Designing a minibinder against a WbuC cupin protein

The target is the cupin fold metalloprotein WbuC cupin domain-containing protein from Magnetospirillum gryphiswaldense.

Target sequence: MVPPMKTVTHATLADLAAEAAAAPRRRKNRNLHEHLDDPIQRLLNALEPGTYIRPHRHPDGVWELFTLLSGACSILVFDAQGVVTQRVDLAQDGTLAAEIPAGAWHGVVARRPGTVVIEVKPGPYVPGSFAAWAPEEGSDGAATCLDWLQRAQVGESFGHD

Starting binder: MTKREAIREDMIQDAIEVMDQEYKNGRTPEEIFKNGVLWGSGFEDAPLSTEEAQEVADKWLKKNQ

In silico complex, binder last:
Amino acid sequence: MVPPMKTVTHATLADLAAEAAAAPRRRKNRNLHEHLDDPIQRLLNALEPGTYIRPHRHPDGVWELFTLLSGACSILVFDAQGVVTQRVDLAQDGTLAAEIPAGAWHGVVARRPGTVVIEVKPGPYVPGSFAAWAPEEGSDGAATCLDWLQRAQVGESFGHD
Amino acid sequence: MTKREAIREDMIQDAIEVMDQEYKNGRTPEEIFKNGVLWGSGFEDAPLSTEEAQEVADKWLKKNQ
């Protein structure tokens, strides 16, 4: 006997978005994988516009496929000095998915309330590295950096025009 | 409650949820501890130090064994 399929419904998205809106970090993930050592990580990530995900990178070999299920978000890629080298805006009437290459410094911002993405990445779960130029979550600089991330274009860096 | 304190409590709750999930999925106490620490001190959410995440996981294990 096989286990039932895991499904993601519109109700799933609405419920997770409500959790994110109520959470202090204004985001909430939900793992579809059963264990952190699963070889393929699949998770939902509900992101509200006020959430600040500190720019970071994963270890070598860890790519991330982001697919937009609701709302809108933007993915930024940086060089090692924090200069934006790529920006992709995900929208339901535009680009639907993007894959962040392994080892890339990146950031993600939500552009609309009720944003939910599904992420796929290789496992097992391994901690990544925060970008030294990016303020810590909860710090005085975090709100300023989040505002910059919302608008930053290729060639710009935080704190430099 | 300060913003940093609220973020820290949110991280503690997330680590507890990971350990609860691992428990439901039949993981051993050793694996539950490791995964709770890994999630609680994971770089993406890391307002907790590794030592703080270990304290959360240890308390969870004591309550649930």

Every structure and outcome here is computed, and none rests on a binding measurement.

Trial 1. Problem: What does G42R, in a binder loop, do to the starting design? Solution: The calculation has no preference. The arginine rests against target Tyr125, which glycine only grazes, but binder Trp39 loses that tyrosine and target Asn29, perhaps cancelling the gain. The start remains the parent sequence.

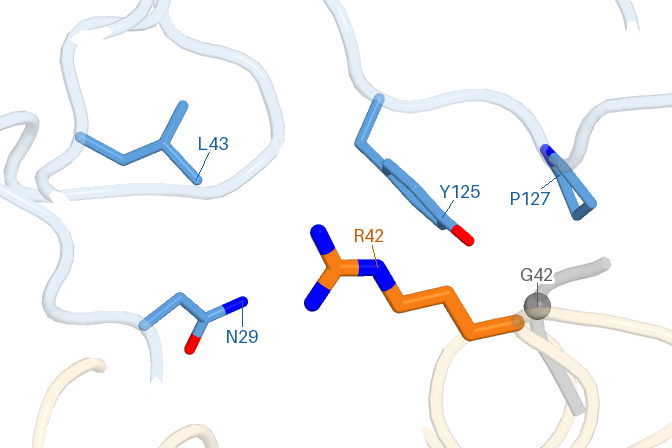
G42R near target Asn29, Tyr125 and Pro127, with the old side chain gray, the new one orange and target residues blue. The close-ups each come from a single predicted structure, whose polar contacts are dashed; the text goes by what most predictions agree on, which may be fewer bonds.

Trial 2. Problem: How does E17W+V18S+N35D fare, spanning the first two helices? Solution: The modelled interface deteriorates sharply, and no reliable pose emerges. In the parent sequence, Glu17 pairs with target Lys28, while Val18 and Asn35 touch target Leu36. Serine and aspartate probably suit that leucine poorly, but the three effects cannot be separated.

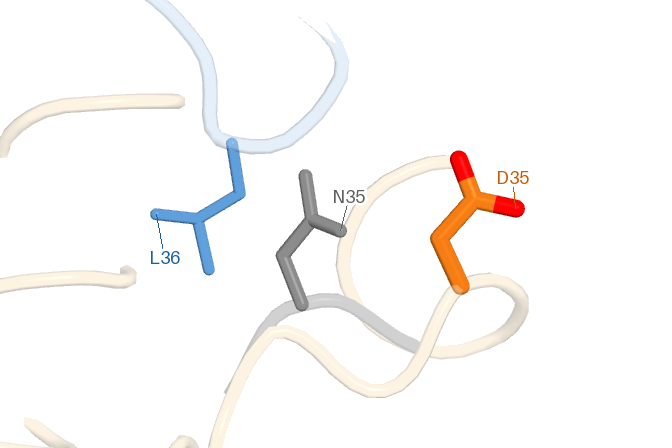
N35D near target Leu36, with the variant laid onto the earlier pose.

Trial 3. Problem: What follows from K3N+Q21L+A46D? Solution: It is disfavored by the calculation, and the pose is uncertain. Binder Lys3 and Ala46 hardly reach the target, whereas Gln21 hydrogen-bonds to the backbone of target His33. Leucine cannot make that bond, though this need not be the cause.

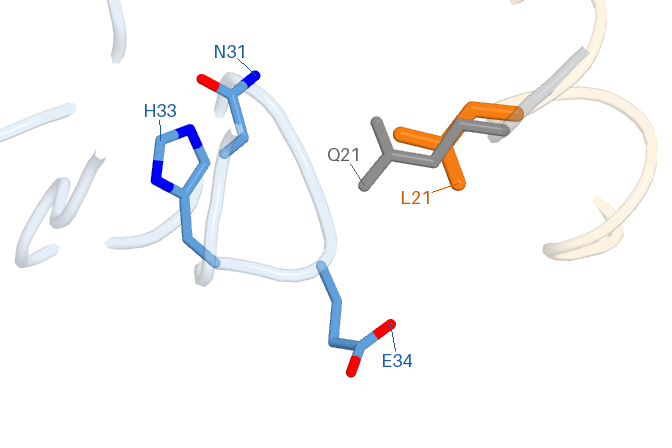
Q21L near target Asn31, His33 and Glu34.

Trial 4. Problem: What happens with two new aromatic side chains, D10F+F43Y? Solution: The modelled interface deteriorates, leaving no trustworthy pose. Phenylalanine cannot reproduce the salt bridge from binder Asp10 to target Arg25. Tyrosine adds a hydroxyl where binder Phe43 lies among target His56, His58 and Pro127 to Phe130. Either could be responsible.

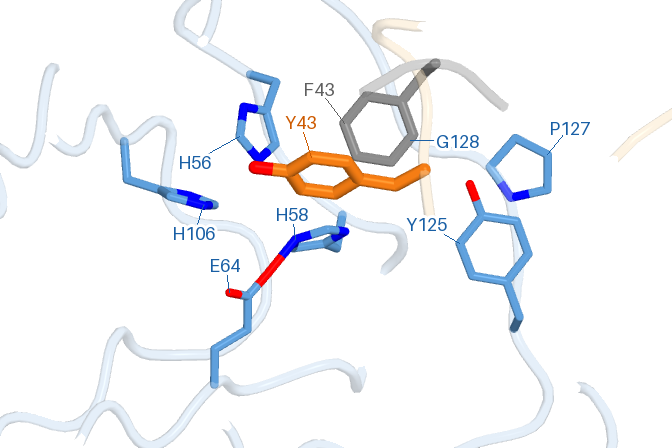
F43Y near target His56, His58, Tyr125 and Pro127, with the variant laid onto the earlier pose.

Trial 5. Problem: How is the replacement of three acids, D14L+E22R+E44I, judged? Solution: The calculation strongly disfavors it and cannot place the binder reliably. In the parent sequence, Asp14 pairs with target Arg25 and Lys28, Glu22 hydrogen-bonds to target His35, and Glu44 pairs with target Lys121. Losing so much polar complementarity plausibly explains the result.

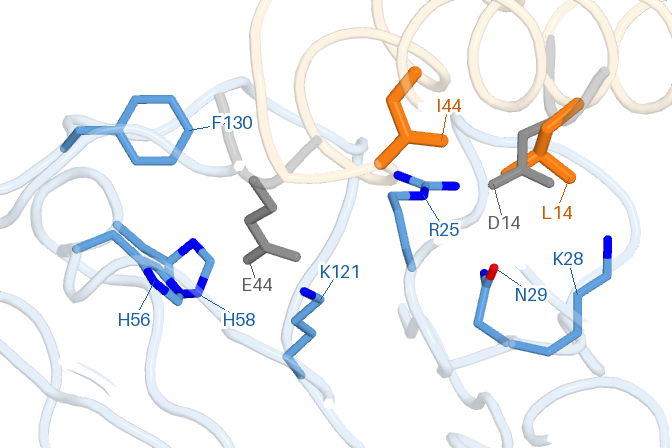
E44I and D14L near target Arg25, Lys28, His56, His58 and Lys121, with the variant laid onto the earlier pose.

Trial 6. Problem: What is the effect of Q21K+E22A+L38V? Solution: This set is disfavored, with a doubtful pose. Lysine brings charge to the spot beside target His33, alanine cannot hydrogen-bond to target His35, and valine may be too short to cover target Tyr125 and Pro127 as leucine does.

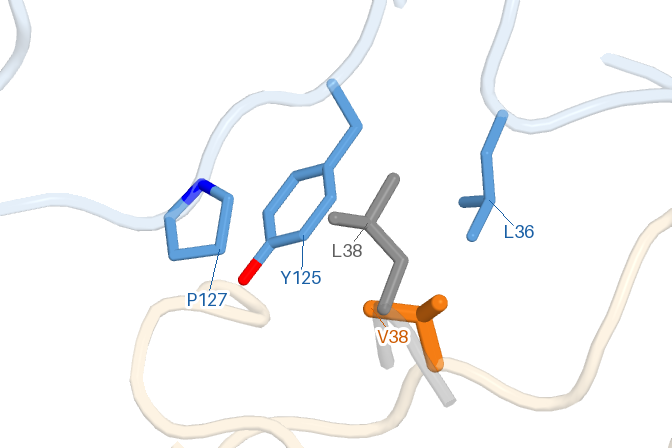
L38V near target Leu36, Tyr125 and Pro127.

Trial 7. Problem: What does Q21M do in the first helix? Solution: The modelled interface improves. Glutamine's hydrogen bond to the backbone of target His33 gives way to packing against target Asn31, His33, Glu34 and His35. A flexible, unbranched, nonpolar side chain apparently fits this surface well. The variant becomes the parent sequence.

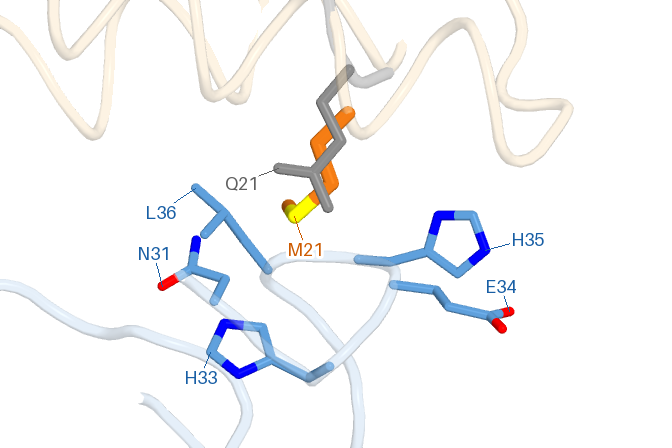
Q21M near target Asn31, His33, Glu34 and His35.

Trial 8. Problem: How does A6V+I7V+D10Y fare, earlier in that helix? Solution: It is heavily disfavored, and no dependable pose is found. The original residues together cover target Pro24, Arg25 and Glu137. Tyrosine removes the charge facing that arginine, and valine suits helices less well than alanine; both may contribute.

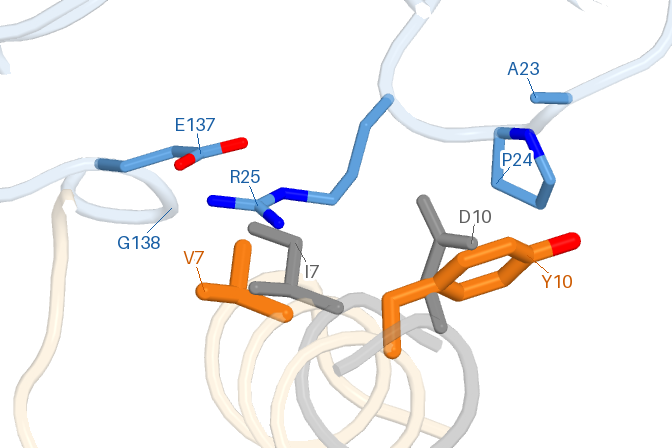
D10Y and I7V near target Pro24, Arg25 and Glu137.

Trial 9. Problem: What about D10A alone? Solution: The modelled interface deteriorates. Alanine still touches target Arg25, but loses the salt bridge, the hydrogen bond to its backbone and the contact with target Pro24. This isolated substitution suggests that the carboxylate itself matters.

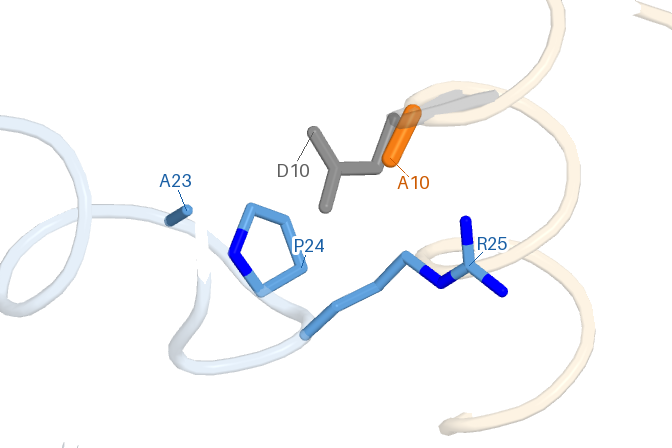
D10A near target Ala23, Pro24 and Arg25.

Trial 10. Problem: Where does R4F+E17Q+L38Y leave the design? Solution: The modelled interface holds about level. Binder position 4 loses its salt bridge to target Glu136, and Tyr38 only brushes target Tyr125. Binder Gln17 hydrogen-bonds to target Lys28 instead of pairing by charge, and a new bond from the backbone of binder Gly42 to target Tyr125 may offset the losses. The parent sequence stays.

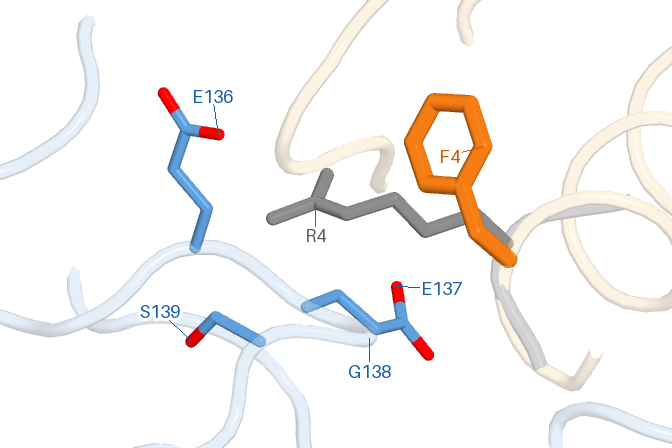
R4F near target Glu136, Glu137 and Gly138.

Trial 11. Problem: What comes of W39Y+F43N, in the second helix and the following loop? Solution: The pair is favored by the calculation and enters the parent sequence. Binder Tyr39 keeps target Leu36 but loses Tyr125. Binder Asn43 gives up phenylalanine's broad packing, and its backbone hydrogen-bonds to target Tyr125. These contacts do not readily explain the gain, and neither substitution can claim it alone.

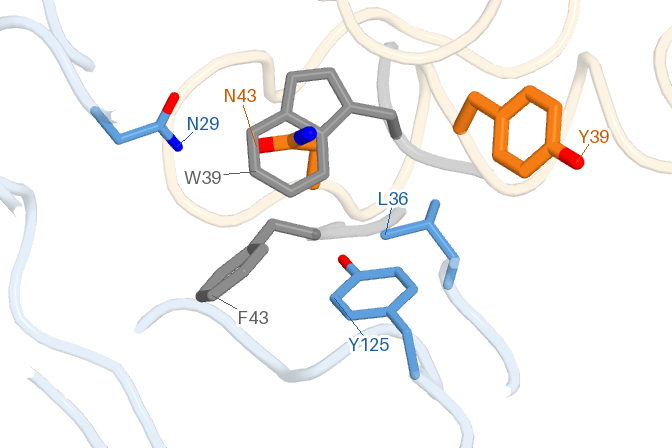
F43N and W39Y near target Asn29, Leu36 and Tyr125, with the old binder laid onto the new pose.

Trial 12. Problem: What does N25G do, late in the first helix? Solution: The calculation disfavors it. Binder Asn25 lies against target Glu34 and hydrogen-bonds to its backbone; glycine offers only a backbone bond to target His35. Having no side chain probably costs packing and loosens the helix.

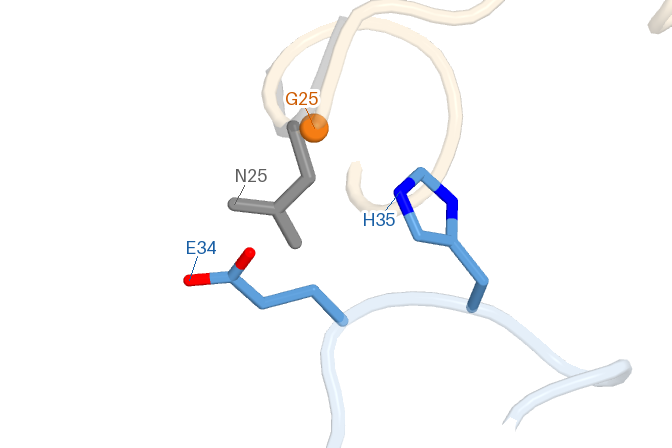
N25G near target Glu34 and His35.

Trial 13. Problem: How is D10A+N25A+N35D judged? Solution: The modelled interface deteriorates greatly. Binder Ala10 forfeits the polar bonds to target Arg25, Ala25 touches target His35 instead of Glu34, and position 35 makes no lasting contact before or after. D10A, already disfavored alone, likely explains part of the loss.

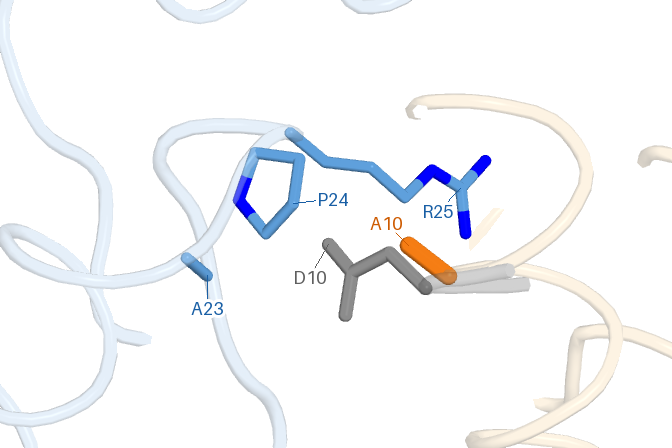
D10A near target Ala23, Pro24 and Arg25.

Trial 14. Problem: What results from I7M+E22T+A46T? Solution: The combination is disfavored. Binder Met7 reaches beyond target Arg25 to Pro24 and Glu137, and Thr46 remains peripheral. However, binder Thr22 loses glutamate's hydrogen bonds to target His35 and the Leu36 backbone, and binder Met21 slips off target Asn31 and His33. These losses seem to outweigh the added packing.

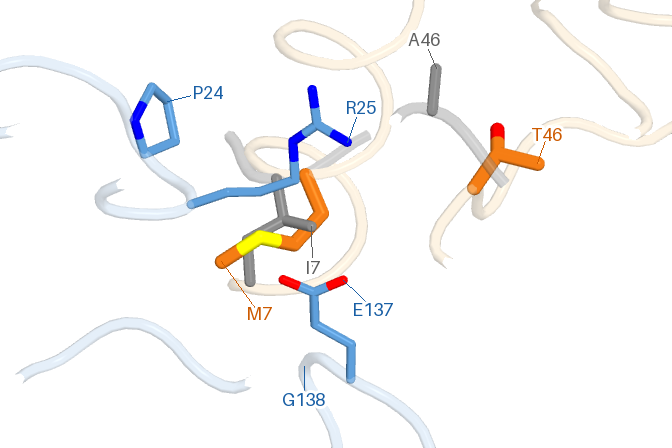
I7M and A46T, with target Pro24, Arg25, Glu137 and Gly138.

Trial 15. Problem: How does D10E+E22D+Y39L fare, with every charge preserved? Solution: The calculation strongly disfavors it, giving no credible pose. The acid facing target Arg25 lengthens, the one facing target His35 shortens, and the ring against target Leu36 disappears. Reach and shape may matter as much as charge.

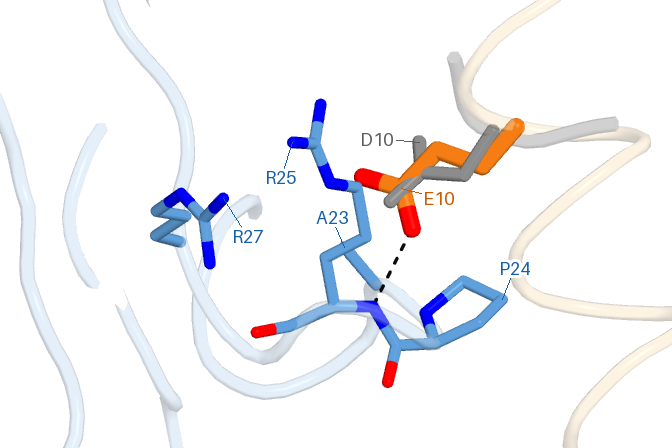
D10E near target Pro24, Arg25 and Arg27.

Trial 16. Problem: What is the outcome of R4A+D10Y+M21F? Solution: The modelled interface deteriorates markedly. Binder Tyr10 spreads over target Ala23 to Arg25, but the salt bridges from binder positions 10 and 14 to that arginine vanish, as does that from position 4 to target Glu136. Binder Phe21 retains only target Glu34, perhaps being too rigid to follow methionine's path.

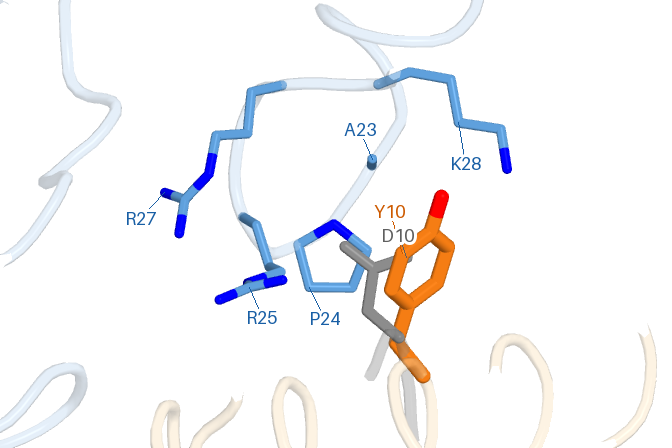
D10Y near target Ala23, Pro24 and Arg25.

Trial 17. Problem: What does the loop substitution E44H do? Solution: The calculation is essentially indifferent. Binder Glu44 now sits near the like charges of target Glu64 and Glu119; histidine instead hydrogen-bonds to target Lys121 and touches Tyr125. Binder Met21 loses target His33, possibly offsetting this. The parent sequence is unchanged.

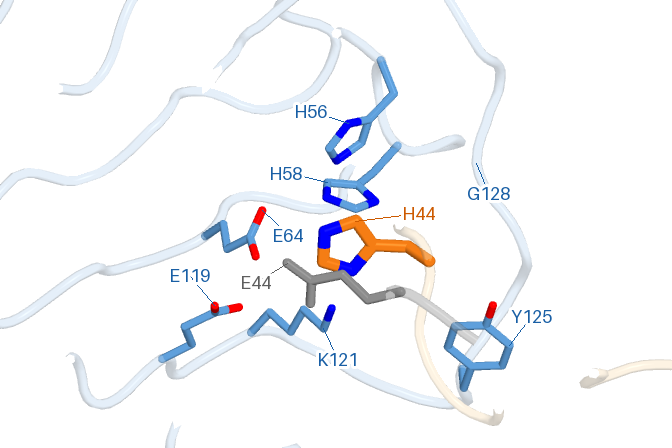
E44H near target Glu64, Glu119, Lys121 and Tyr125.

Trial 18. Problem: How does M11V+N25A+E31Q compare? Solution: It is favored and becomes the parent sequence. Binder Val11 keeps target Arg25, and Ala25 keeps the packing on target Glu34 without the hydrogen bond. Binder Gln31 makes no lasting contact, but removing its charge may help binder Arg27 and Asn35 form their new contacts with target Asp37. The credit cannot be divided.

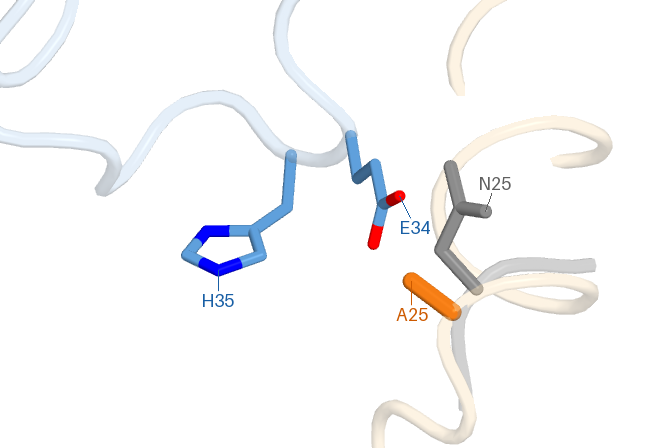
N25A near target Glu34 and His35.

Trial 19. Problem: What follows from D10A+P47L+Q54E? Solution: The modelled interface deteriorates substantially. Binder Ala10 again lacks the polar bonds to target Arg25, and binder Met21 and Ala25 lose target His33 and Glu34, respectively. Binder positions 47 and 54 scarcely meet the target, so any effect of theirs is probably indirect.

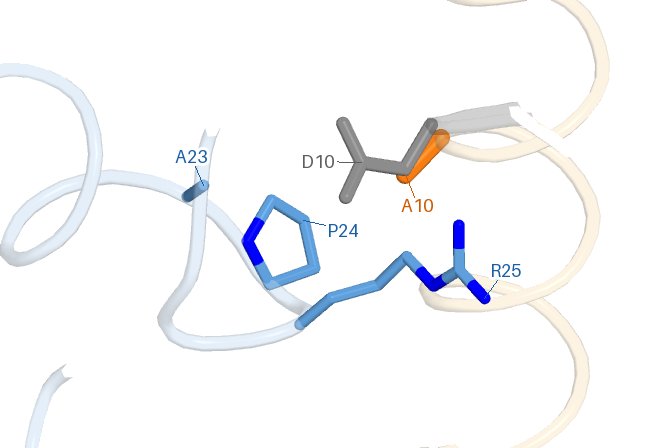
D10A near target Ala23, Pro24 and Arg25.

The best design comes from trial 18 and carries M11V+Q21M+N25A+E31Q+W39Y+F43N. The calculation favors it strongly over the start and predicts its interface with confidence.

Final binder: MTKREAIREDVIQDAIEVMDMEYKAGRTPEQIFKNGVLYGSGNEDAPLSTEEAQEVADKWLKKNQ

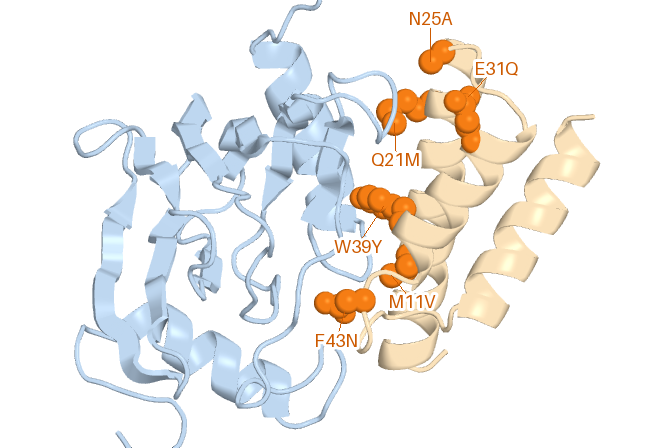
The final complex, with the target pale blue, the binder pale orange and side chains that differ from the start as orange spheres.

For this target, the predictions favor a first helix with acids facing target Arg25 and Lys28. Aspartate at binder position 10 is the best supported, since every variant replacing it is disfavored. Binder Asp14 and Glu17 complete this patch, although one neutral combination tolerates glutamine at 17 and the loss of Arg4. Nonpolar binder residues 6, 7 and 11 cover target Pro24 and Arg25.

Further along, the predictions favor methionine at binder position 21, against target Asn31 and His33 to His35, with glutamate at 22 and alanine or asparagine at 25. Binder Val18, Leu38 and Tyr39 supply hydrophobic cover for target Leu36, Tyr125 and Pro127, while binder Arg27 and Asn35 offer polar partners to target Asp37. Asparagine at 43 is favored in combination with Tyr39, and the tested substitutions at 42 and 44 bring no gain alone.

The predictions argue against replacing binder Asp10, putting glycine at 25 or removing several interface acids together. With less certainty, because they are tested only in combinations, they also discourage a shorter side chain at 22 and leucine, lysine or phenylalanine at 21.